Nanobody swaps against a Terrabacteria mobilization protein

The nanobody covers a helical surface of a mobilization protein from the Terrabacteria group, where leucine, isoleucine and valine side chains lie among charged glutamates and lysines. All structures here are computed, and each effect on binding is judged from a model's rating of the interface rather than measured.

Target sequence: MDQGRSQDNKGLENERRINHLVNLVERSTRTERHLEEHSDISSSENIEHAKQVQRERKDQIENLKNIIAYGDNNSKEKHMKNTEKRFLYAEGYLNNNAHRMDNETFKNAKEKQEHRKEQLDSYR

Starting nanobody: QLQLVESGGGLVQAGGSMRLSCAASGSANIILSGWHRQAPGKQRELVAAIISEYTSYDDSVKGRFTISRDNTKNTVYLQMNSLKVEDTAVYYCARVVLTPNFRMYWGQGTQVTVSS

In silico complex, binder last:
């Protein structure tokens, strides 16, 4: 499992992802056409269920598109950026408000910040 | 709302080459383009697809077919080399448009016939 095999696996994984993306979009298009043709005679529960399925497919399609275009690291980078954002916001809040917090609330907030810091360090 | 115009099909001898073209008209954000084919009596199958710089090919055409795109002409191509009788089919251009619901559009199909 060297660097060369990692590149081969990425190529094979992307080919599989492209095939999966095509299949998802074909199904999404078919369901959308069905909704356009049958929304006036279908129950509101059936319409809402179909819309929920389409929302989930849209998320899957978007995720596959991003992984193909930017690699799997995109998910980790988004997680890291979100964690960093929360860390900075909460650190600023603690710096400005610690004197107004009870001991238990302050301790819990500091523990959360410690966990966020450990998570951010793990992305290094 | 997206219109696709396919061209380039026809009759070719085995071992020959042919290029299919699929021009898209209309203002749309196309994120994936591809070619499918349907041989007589068979189900339509994906032949090749392109998204960003990445491509996918059916095993039966790898090394012989190449998908490419010219963004300035809003056109996708399928270069078919070393054609075999088994490649005889109606070839369909497909385009995926980035809309709130992701929509696939199809061309009308172009016949490719490979004679021995």
């Amino acid at each position: 499992m060297d660097q060369g095999r990692s590149q081969d696996n990425k190529g094979l994984e992307n080919e599989r992802r492209i095939n999966h993306l095509v299949n998802l979009v074909e199904r999404s298009t078919r369901t959308e056409r069905h909704l356009e043709e049958h929304s006036d005679i279908s129950s509101s529960e059936n319409i809402e269920h179909a819309k929920q399925v389409q929302r989930e497919r849209k998320d899957q399609i978007e995720n596959l598109k991003n992984i193909i275009a930017y690699g799997d690291n995109n998910s980790k980078e988004k997680h890291m950026k979100n964690t960093e954002k929360r860390f900075l916001y909460a650190e600023g809040y603690l710096n400005n408000n610690a004197h107004r917090m009870d001991n238990e609330t302050f301790k819990n907030a500091k523990e959360k910040q410690e966990h966020r810091k450990e998570q951010l360090d793990s992305y290094r | 709302q997206l219109q696709l115009v396919e061209s380039g099909g026809g009759l070719v001898q085995a071992g020959g080459s042919m290029r299919l073209s699929c021009a898209a008209s209309g203002s749309a954000n196309i994120i994936l383009s591809g070619w499918h084919r349907q041989a007589p009596g068979k189900q339509r199958e994906l032949v090749a697809a392109i998204i960003s710089e990445y491509t996918s090919y059916d095993d039966s055409v790898k090394g012989r077919f190449t998908i490419s795109r010219d963004n300035t002409k809003n056109t996708v191509y399928l270069q078919m080399n070393s054609l075999k009788v088994e490649d005889t089919a109606v070839y369909y251009c497909a385009r995926v448009v980035l809309t709130p619901n992701f929509r696939m559009y199809w061309g009308q199909g172009t016949q490719v016939t490979v004679s021995s």

Numbering runs sequentially along each chain, not by an antibody scheme. Every swap is in the binder, and each candidate is compared with the baseline, the best design so far.

1. What does M104W do in CDR3? Computed binding goes down. The methionine rests against target V25 and E26, with a backbone hydrogen bond to T29. The tryptophan variant cannot be placed reliably, so a poor fit for the large ring is only an inference.

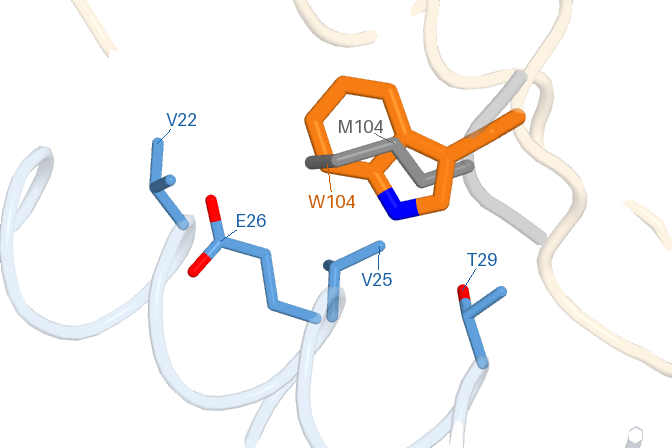
M104W is shown with the old side chain in gray, the new one in orange, and target V22, V25, E26 and T29 in blue. Dashes in these pictures mark polar contacts in a single prediction; the description keeps to bonds found in a majority of the models.

2. How does F102H, also in CDR3, fare? This candidate is a poorer predicted binder. Phenylalanine lies against target K58, I61 and E62, whereas histidine yields no dependable complex. A smaller, more polar ring may be less suited to the isoleucine and the hydrocarbon stems of its charged neighbours.

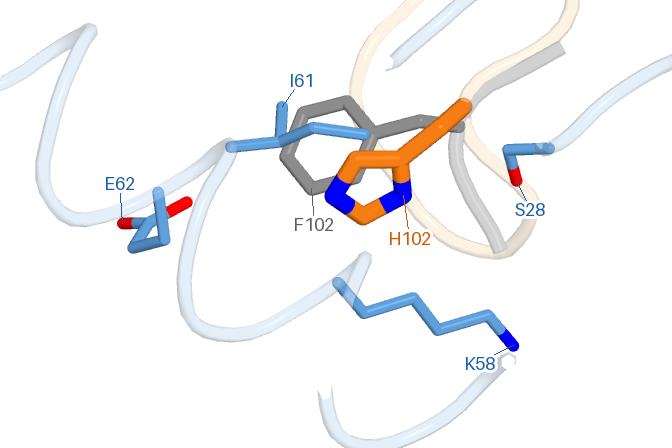
F102H is shown with target S28, K58, I61 and E62.

3. What happens with M104Y? The swap is predicted to weaken binding. The model finds no clear binding arrangement, so it cannot show whether tyrosine takes over the methionine's contacts with target V25, E26 and T29.

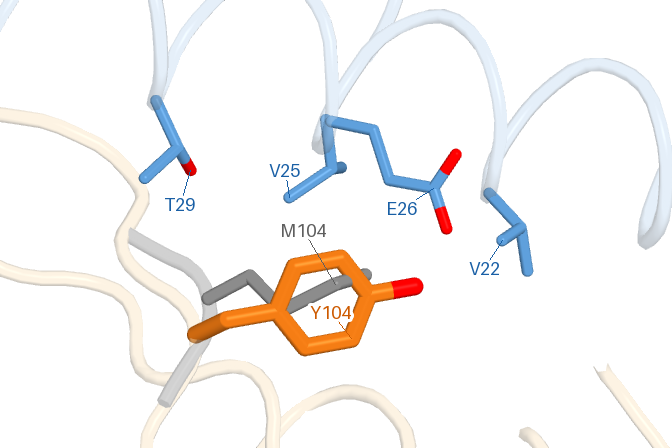
M104Y appears beside target V22, V25, E26 and T29.

4. What is the effect of I51W in CDR2? The candidate is inferior by the score. Isoleucine nestles among target I18, K65 and I68. Tryptophan may be too bulky for that space, although the variant's placement is too uncertain to tell.

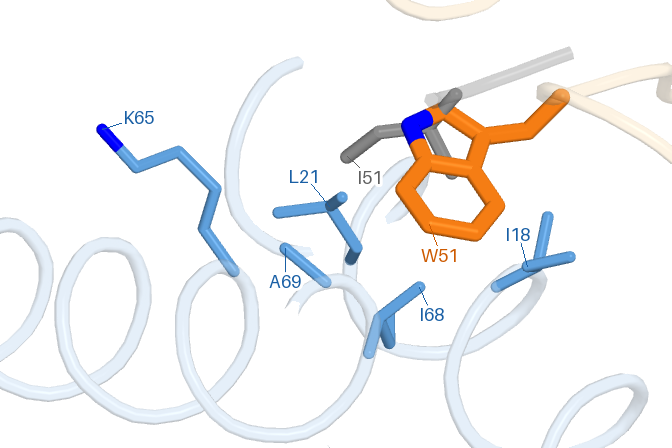
I51W is shown with target I18, L21, K65, I68 and A69.

5. How does L98E in CDR3 compare? Computed binding goes up sharply. Leucine only grazes target E62, while glutamate forms a salt bridge with target K65. That pairing seems to outweigh the cost of bringing a negative charge near E62. L98E is carried forward into the baseline.

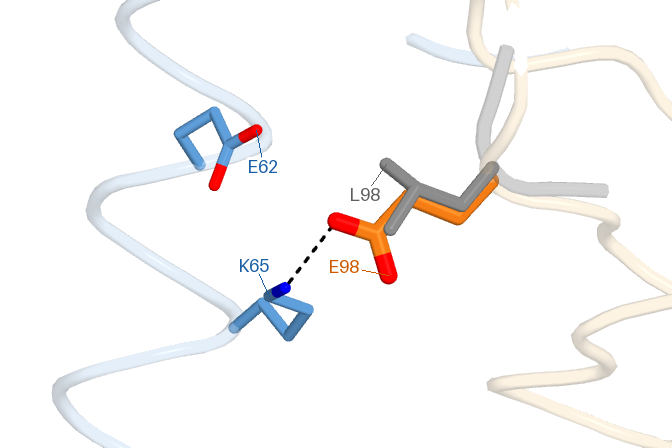
L98E appears with target E62 and K65.

6. What does M104Y do with E98 in place? It is predicted to be harmless but brings no gain, so methionine stays. Tyrosine keeps the contacts with target V25, E26 and T29 and adds V22. Meanwhile binder L32 loses touch with V22, and binder H36 loses its hydrogen bond to E26, which may cancel the benefit. Set beside candidate 3, this shows that a swap's predicted effect can depend on the rest of the binder.

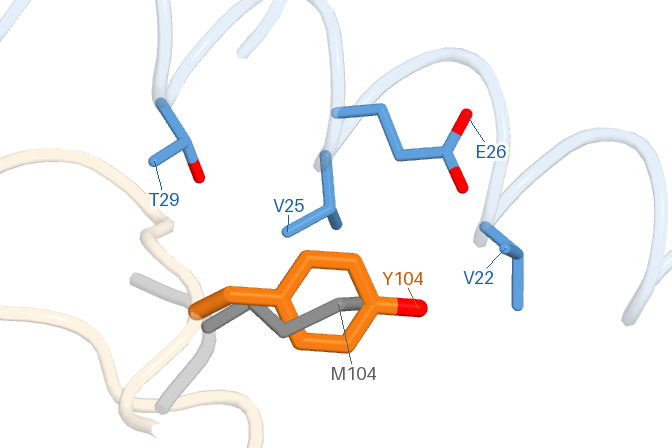
M104Y is drawn with target V22, V25, E26 and T29.

7. What follows from S56H in CDR2? It is predicted to strengthen binding. Both side chains lie against target E15 and I18, but histidine hydrogen-bonds to E15 where serine bonded to N19. Binder Y54 gains a hydrogen bond to target N14, and framework L46 shifts from target V22 to E15 and I18. Binder L32 and H36 lose their links to V22 and E26. The gain may reflect this wider resettling as much as the new bond. S56H joins L98E in the baseline.

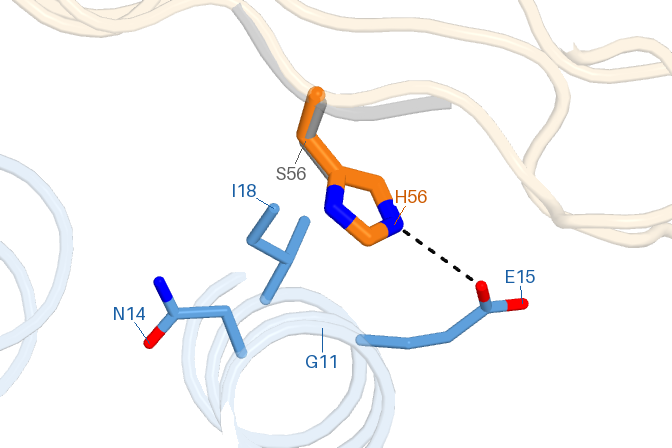
S56H is shown with target G11, N14, E15 and I18, with the old binder laid onto the new pose.

8. How does F102N perform? It makes a much poorer predicted binder. In this baseline, phenylalanine touches target V25, K58, I61 and E62 and has a backbone hydrogen bond to S28. Asparagine keeps only I61. Binder N101 picks up a backbone bond to S28, but binder R103 loses its salt bridge with target E32. Losing the ring's broad nonpolar surface is the likely main cost.

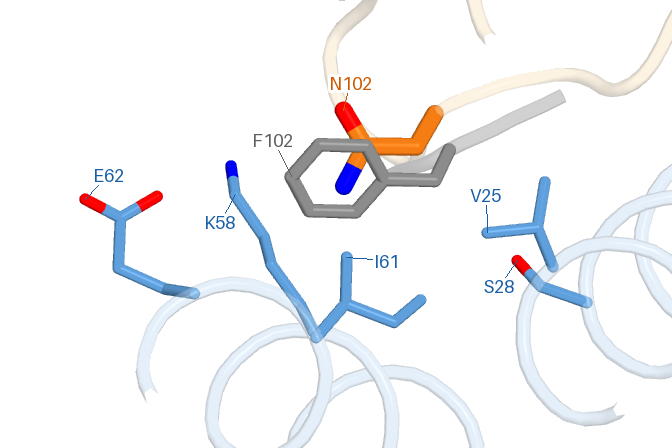
F102N appears with target V25, S28, K58, I61 and E62.

9. What about V96E in CDR3? Computed binding drops steeply. Valine makes a hydrophobic contact with target V25, and the glutamate variant has no trustworthy modelled position. Burying a charge against a nonpolar side chain is a plausible cause.

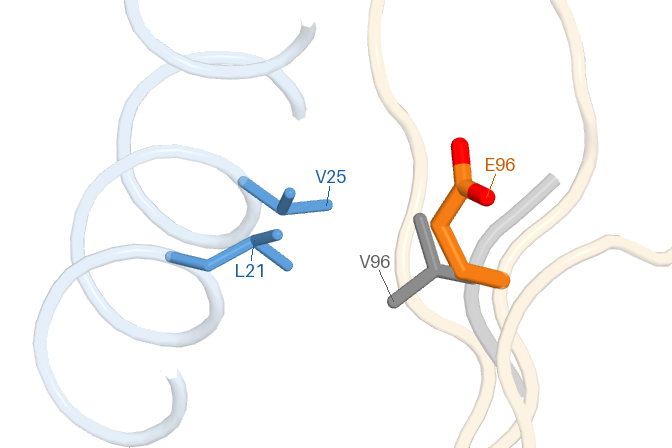
V96E is shown with target L21 and V25, with the variant laid onto the earlier design's pose.

10. Where does F102Q rank? It is inferior to the baseline by the score. Glutamine retains target V25, K58, I61 and the backbone bond to S28, but loses E62. Target E32 trades its salt bridge with binder R103 for a hydrogen bond with binder N101. Being longer than asparagine, glutamine probably replaces more of the ring's packing, which would explain the milder loss.

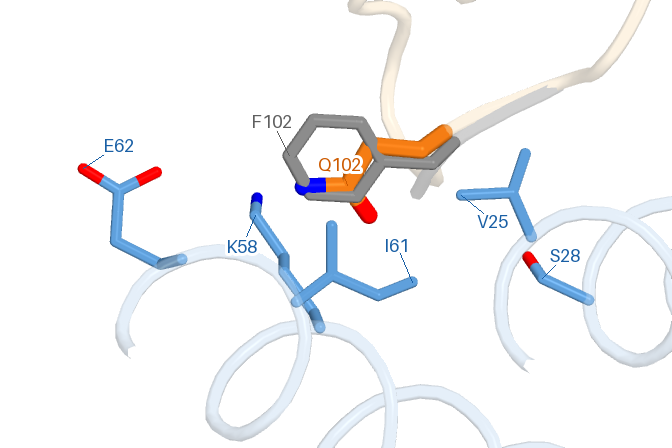
F102Q is drawn with target V25, S28, K58, I61 and E62.

11. What does P100L do in CDR3? Computed binding is essentially unchanged, and proline stays. Either residue makes a backbone hydrogen bond to target K58, which suggests that the main chain matters more here than the side chain.

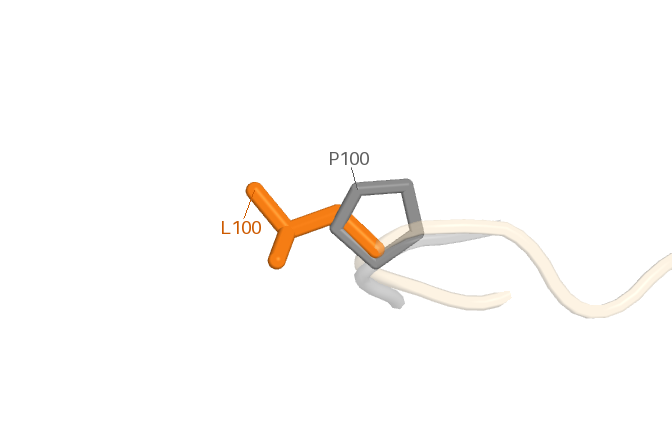
P100L is shown with no target residue close enough to be drawn.

12. How does M104H turn out? It is predicted to be very harmful. Methionine now spans target V22, V25 and E26 and keeps its backbone bond to T29, while histidine gives no reliable complex. A flexible, nonpolar chain may fit these valines more readily than a short, polar ring.

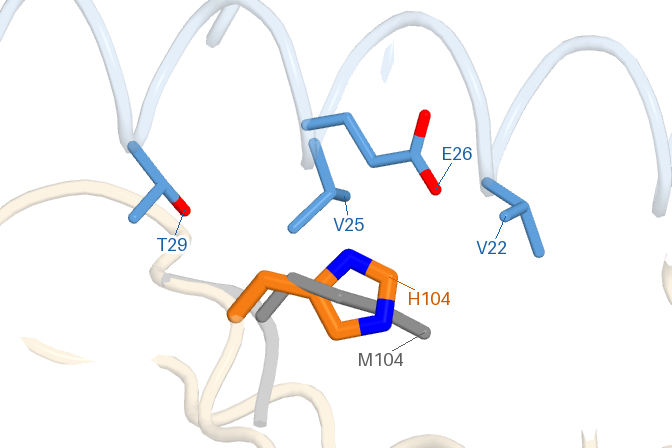
M104H appears with target V22, V25, E26 and T29.

13. What comes of R103N in CDR3? The candidate is far inferior by the score. Arginine forms salt bridges with target E32 and E36, despite the nearby positive charge of target R33. Asparagine merely brushes V25, T29 and E32. Binder L46 and H56 also lose links to target E15, as does binder W106 to V22. The short, neutral amide presumably lacks both the reach and the charge for this acidic patch.

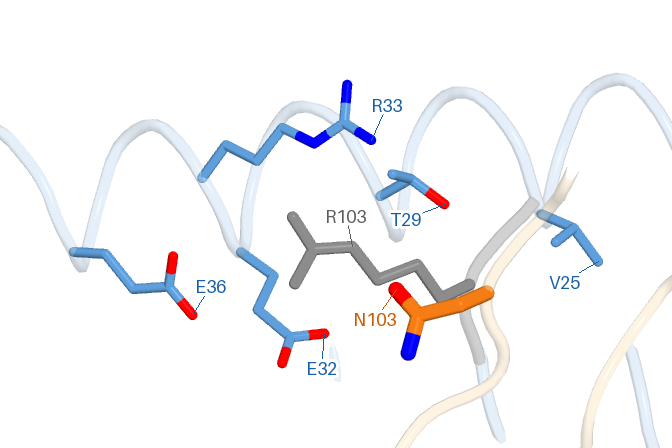
R103N is shown with target V25, T29, E32, R33 and E36.

14. How does H56R compare? It is predicted to weaken binding greatly. Arginine still lies against target E15 and I18, but its hydrogen bond goes to N19 instead of E15. Binder L46 and Y54 lose the contacts that arrived with histidine. Salt bridges form from binder K62 to target E15 and from binder E98 to target K65, yet they apparently cannot make up for the altered fit.

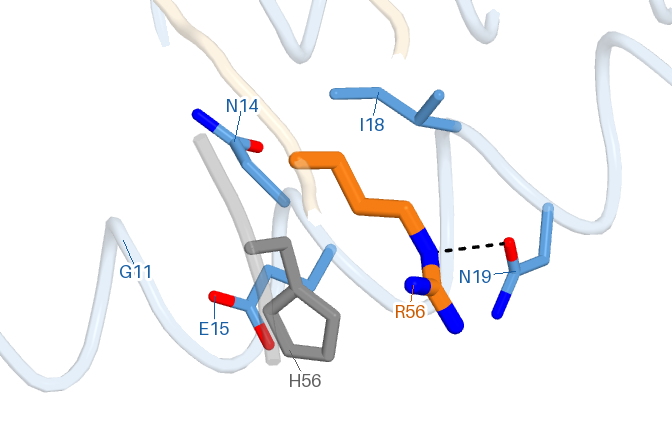
H56R appears with target G11, N14, E15, I18 and N19.

15. What is the result of S52L in CDR2? The candidate is about level by the score, so serine stays. Serine scarcely reaches target A69 and Y70, whereas leucine settles against both and against K65. The contacts do not explain why this extra packing earns nothing.

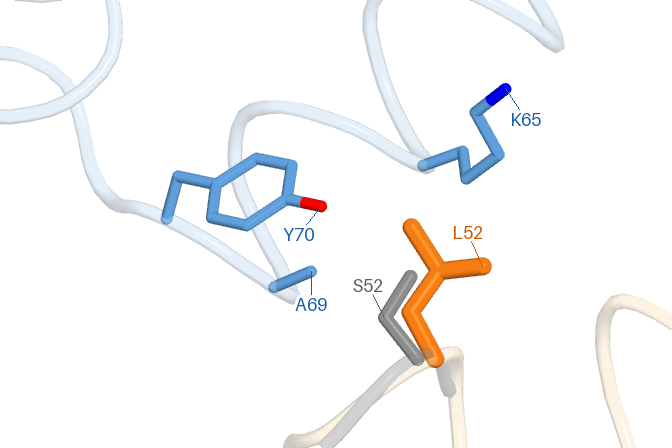
S52L is drawn with target K65, A69 and Y70.

16. What happens with I51Y? Computed binding goes down. Tyrosine keeps the isoleucine's contacts with target I18 and I68, reaches K65 and hydrogen-bonds to its backbone. Binder L32 gains target L21 and V22, but binder L46 moves from E15 and I18 to V22, and binder H56 loses its bond to E15. The larger ring may disturb the fit of its neighbours.

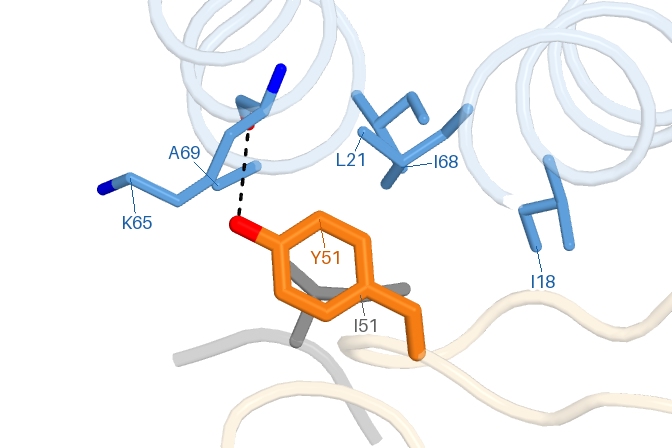
I51Y is shown with target I18, L21, K65, I68 and A69.

The best design overall is S56H/L98E, a far better predicted binder than the start: QLQLVESGGGLVQAGGSMRLSCAASGSANIILSGWHRQAPGKQRELVAAIISEYTHYDDSVKGRFTISRDNTKNTVYLQMNSLKVEDTAVYYCARVVETPNFRMYWGQGTQVTVSS

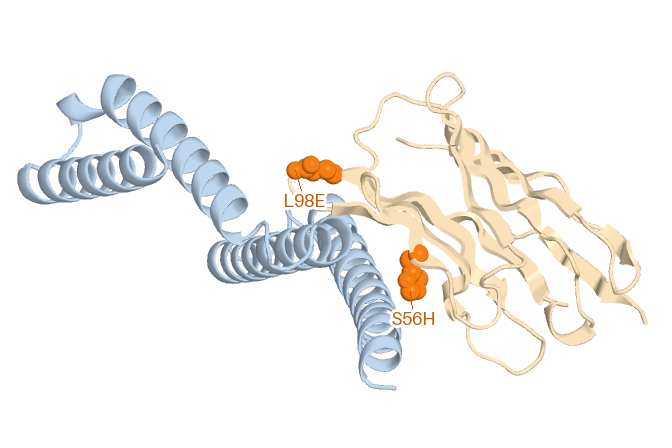
The whole final complex is shown with the target in pale blue, the binder in pale orange and the S56H/L98E side chains as orange spheres.

The predictions favor a binder whose CDR3 covers the target's V22, V25 and I61 with nonpolar side chains: valine at 96, phenylalanine at 102 and methionine at 104, supported by framework W106. They favor arginine at 103 to pair with target E32 and E36, and glutamate over leucine at 98, although its salt bridge with target K65 is absent from the final model. In CDR2 they prefer a compact isoleucine at 51 against target I18 and I68, and histidine at 56 bonded to target E15. Binder positions 52 and 100 accept leucine without benefit.

The predictions argue against polar replacements at 102, a negative charge at 96, asparagine at 103, arginine at 56 and large rings at 51. Rings at 104 are at best neutral. Added contacts alone do not ensure better computed binding, especially when they displace others nearby.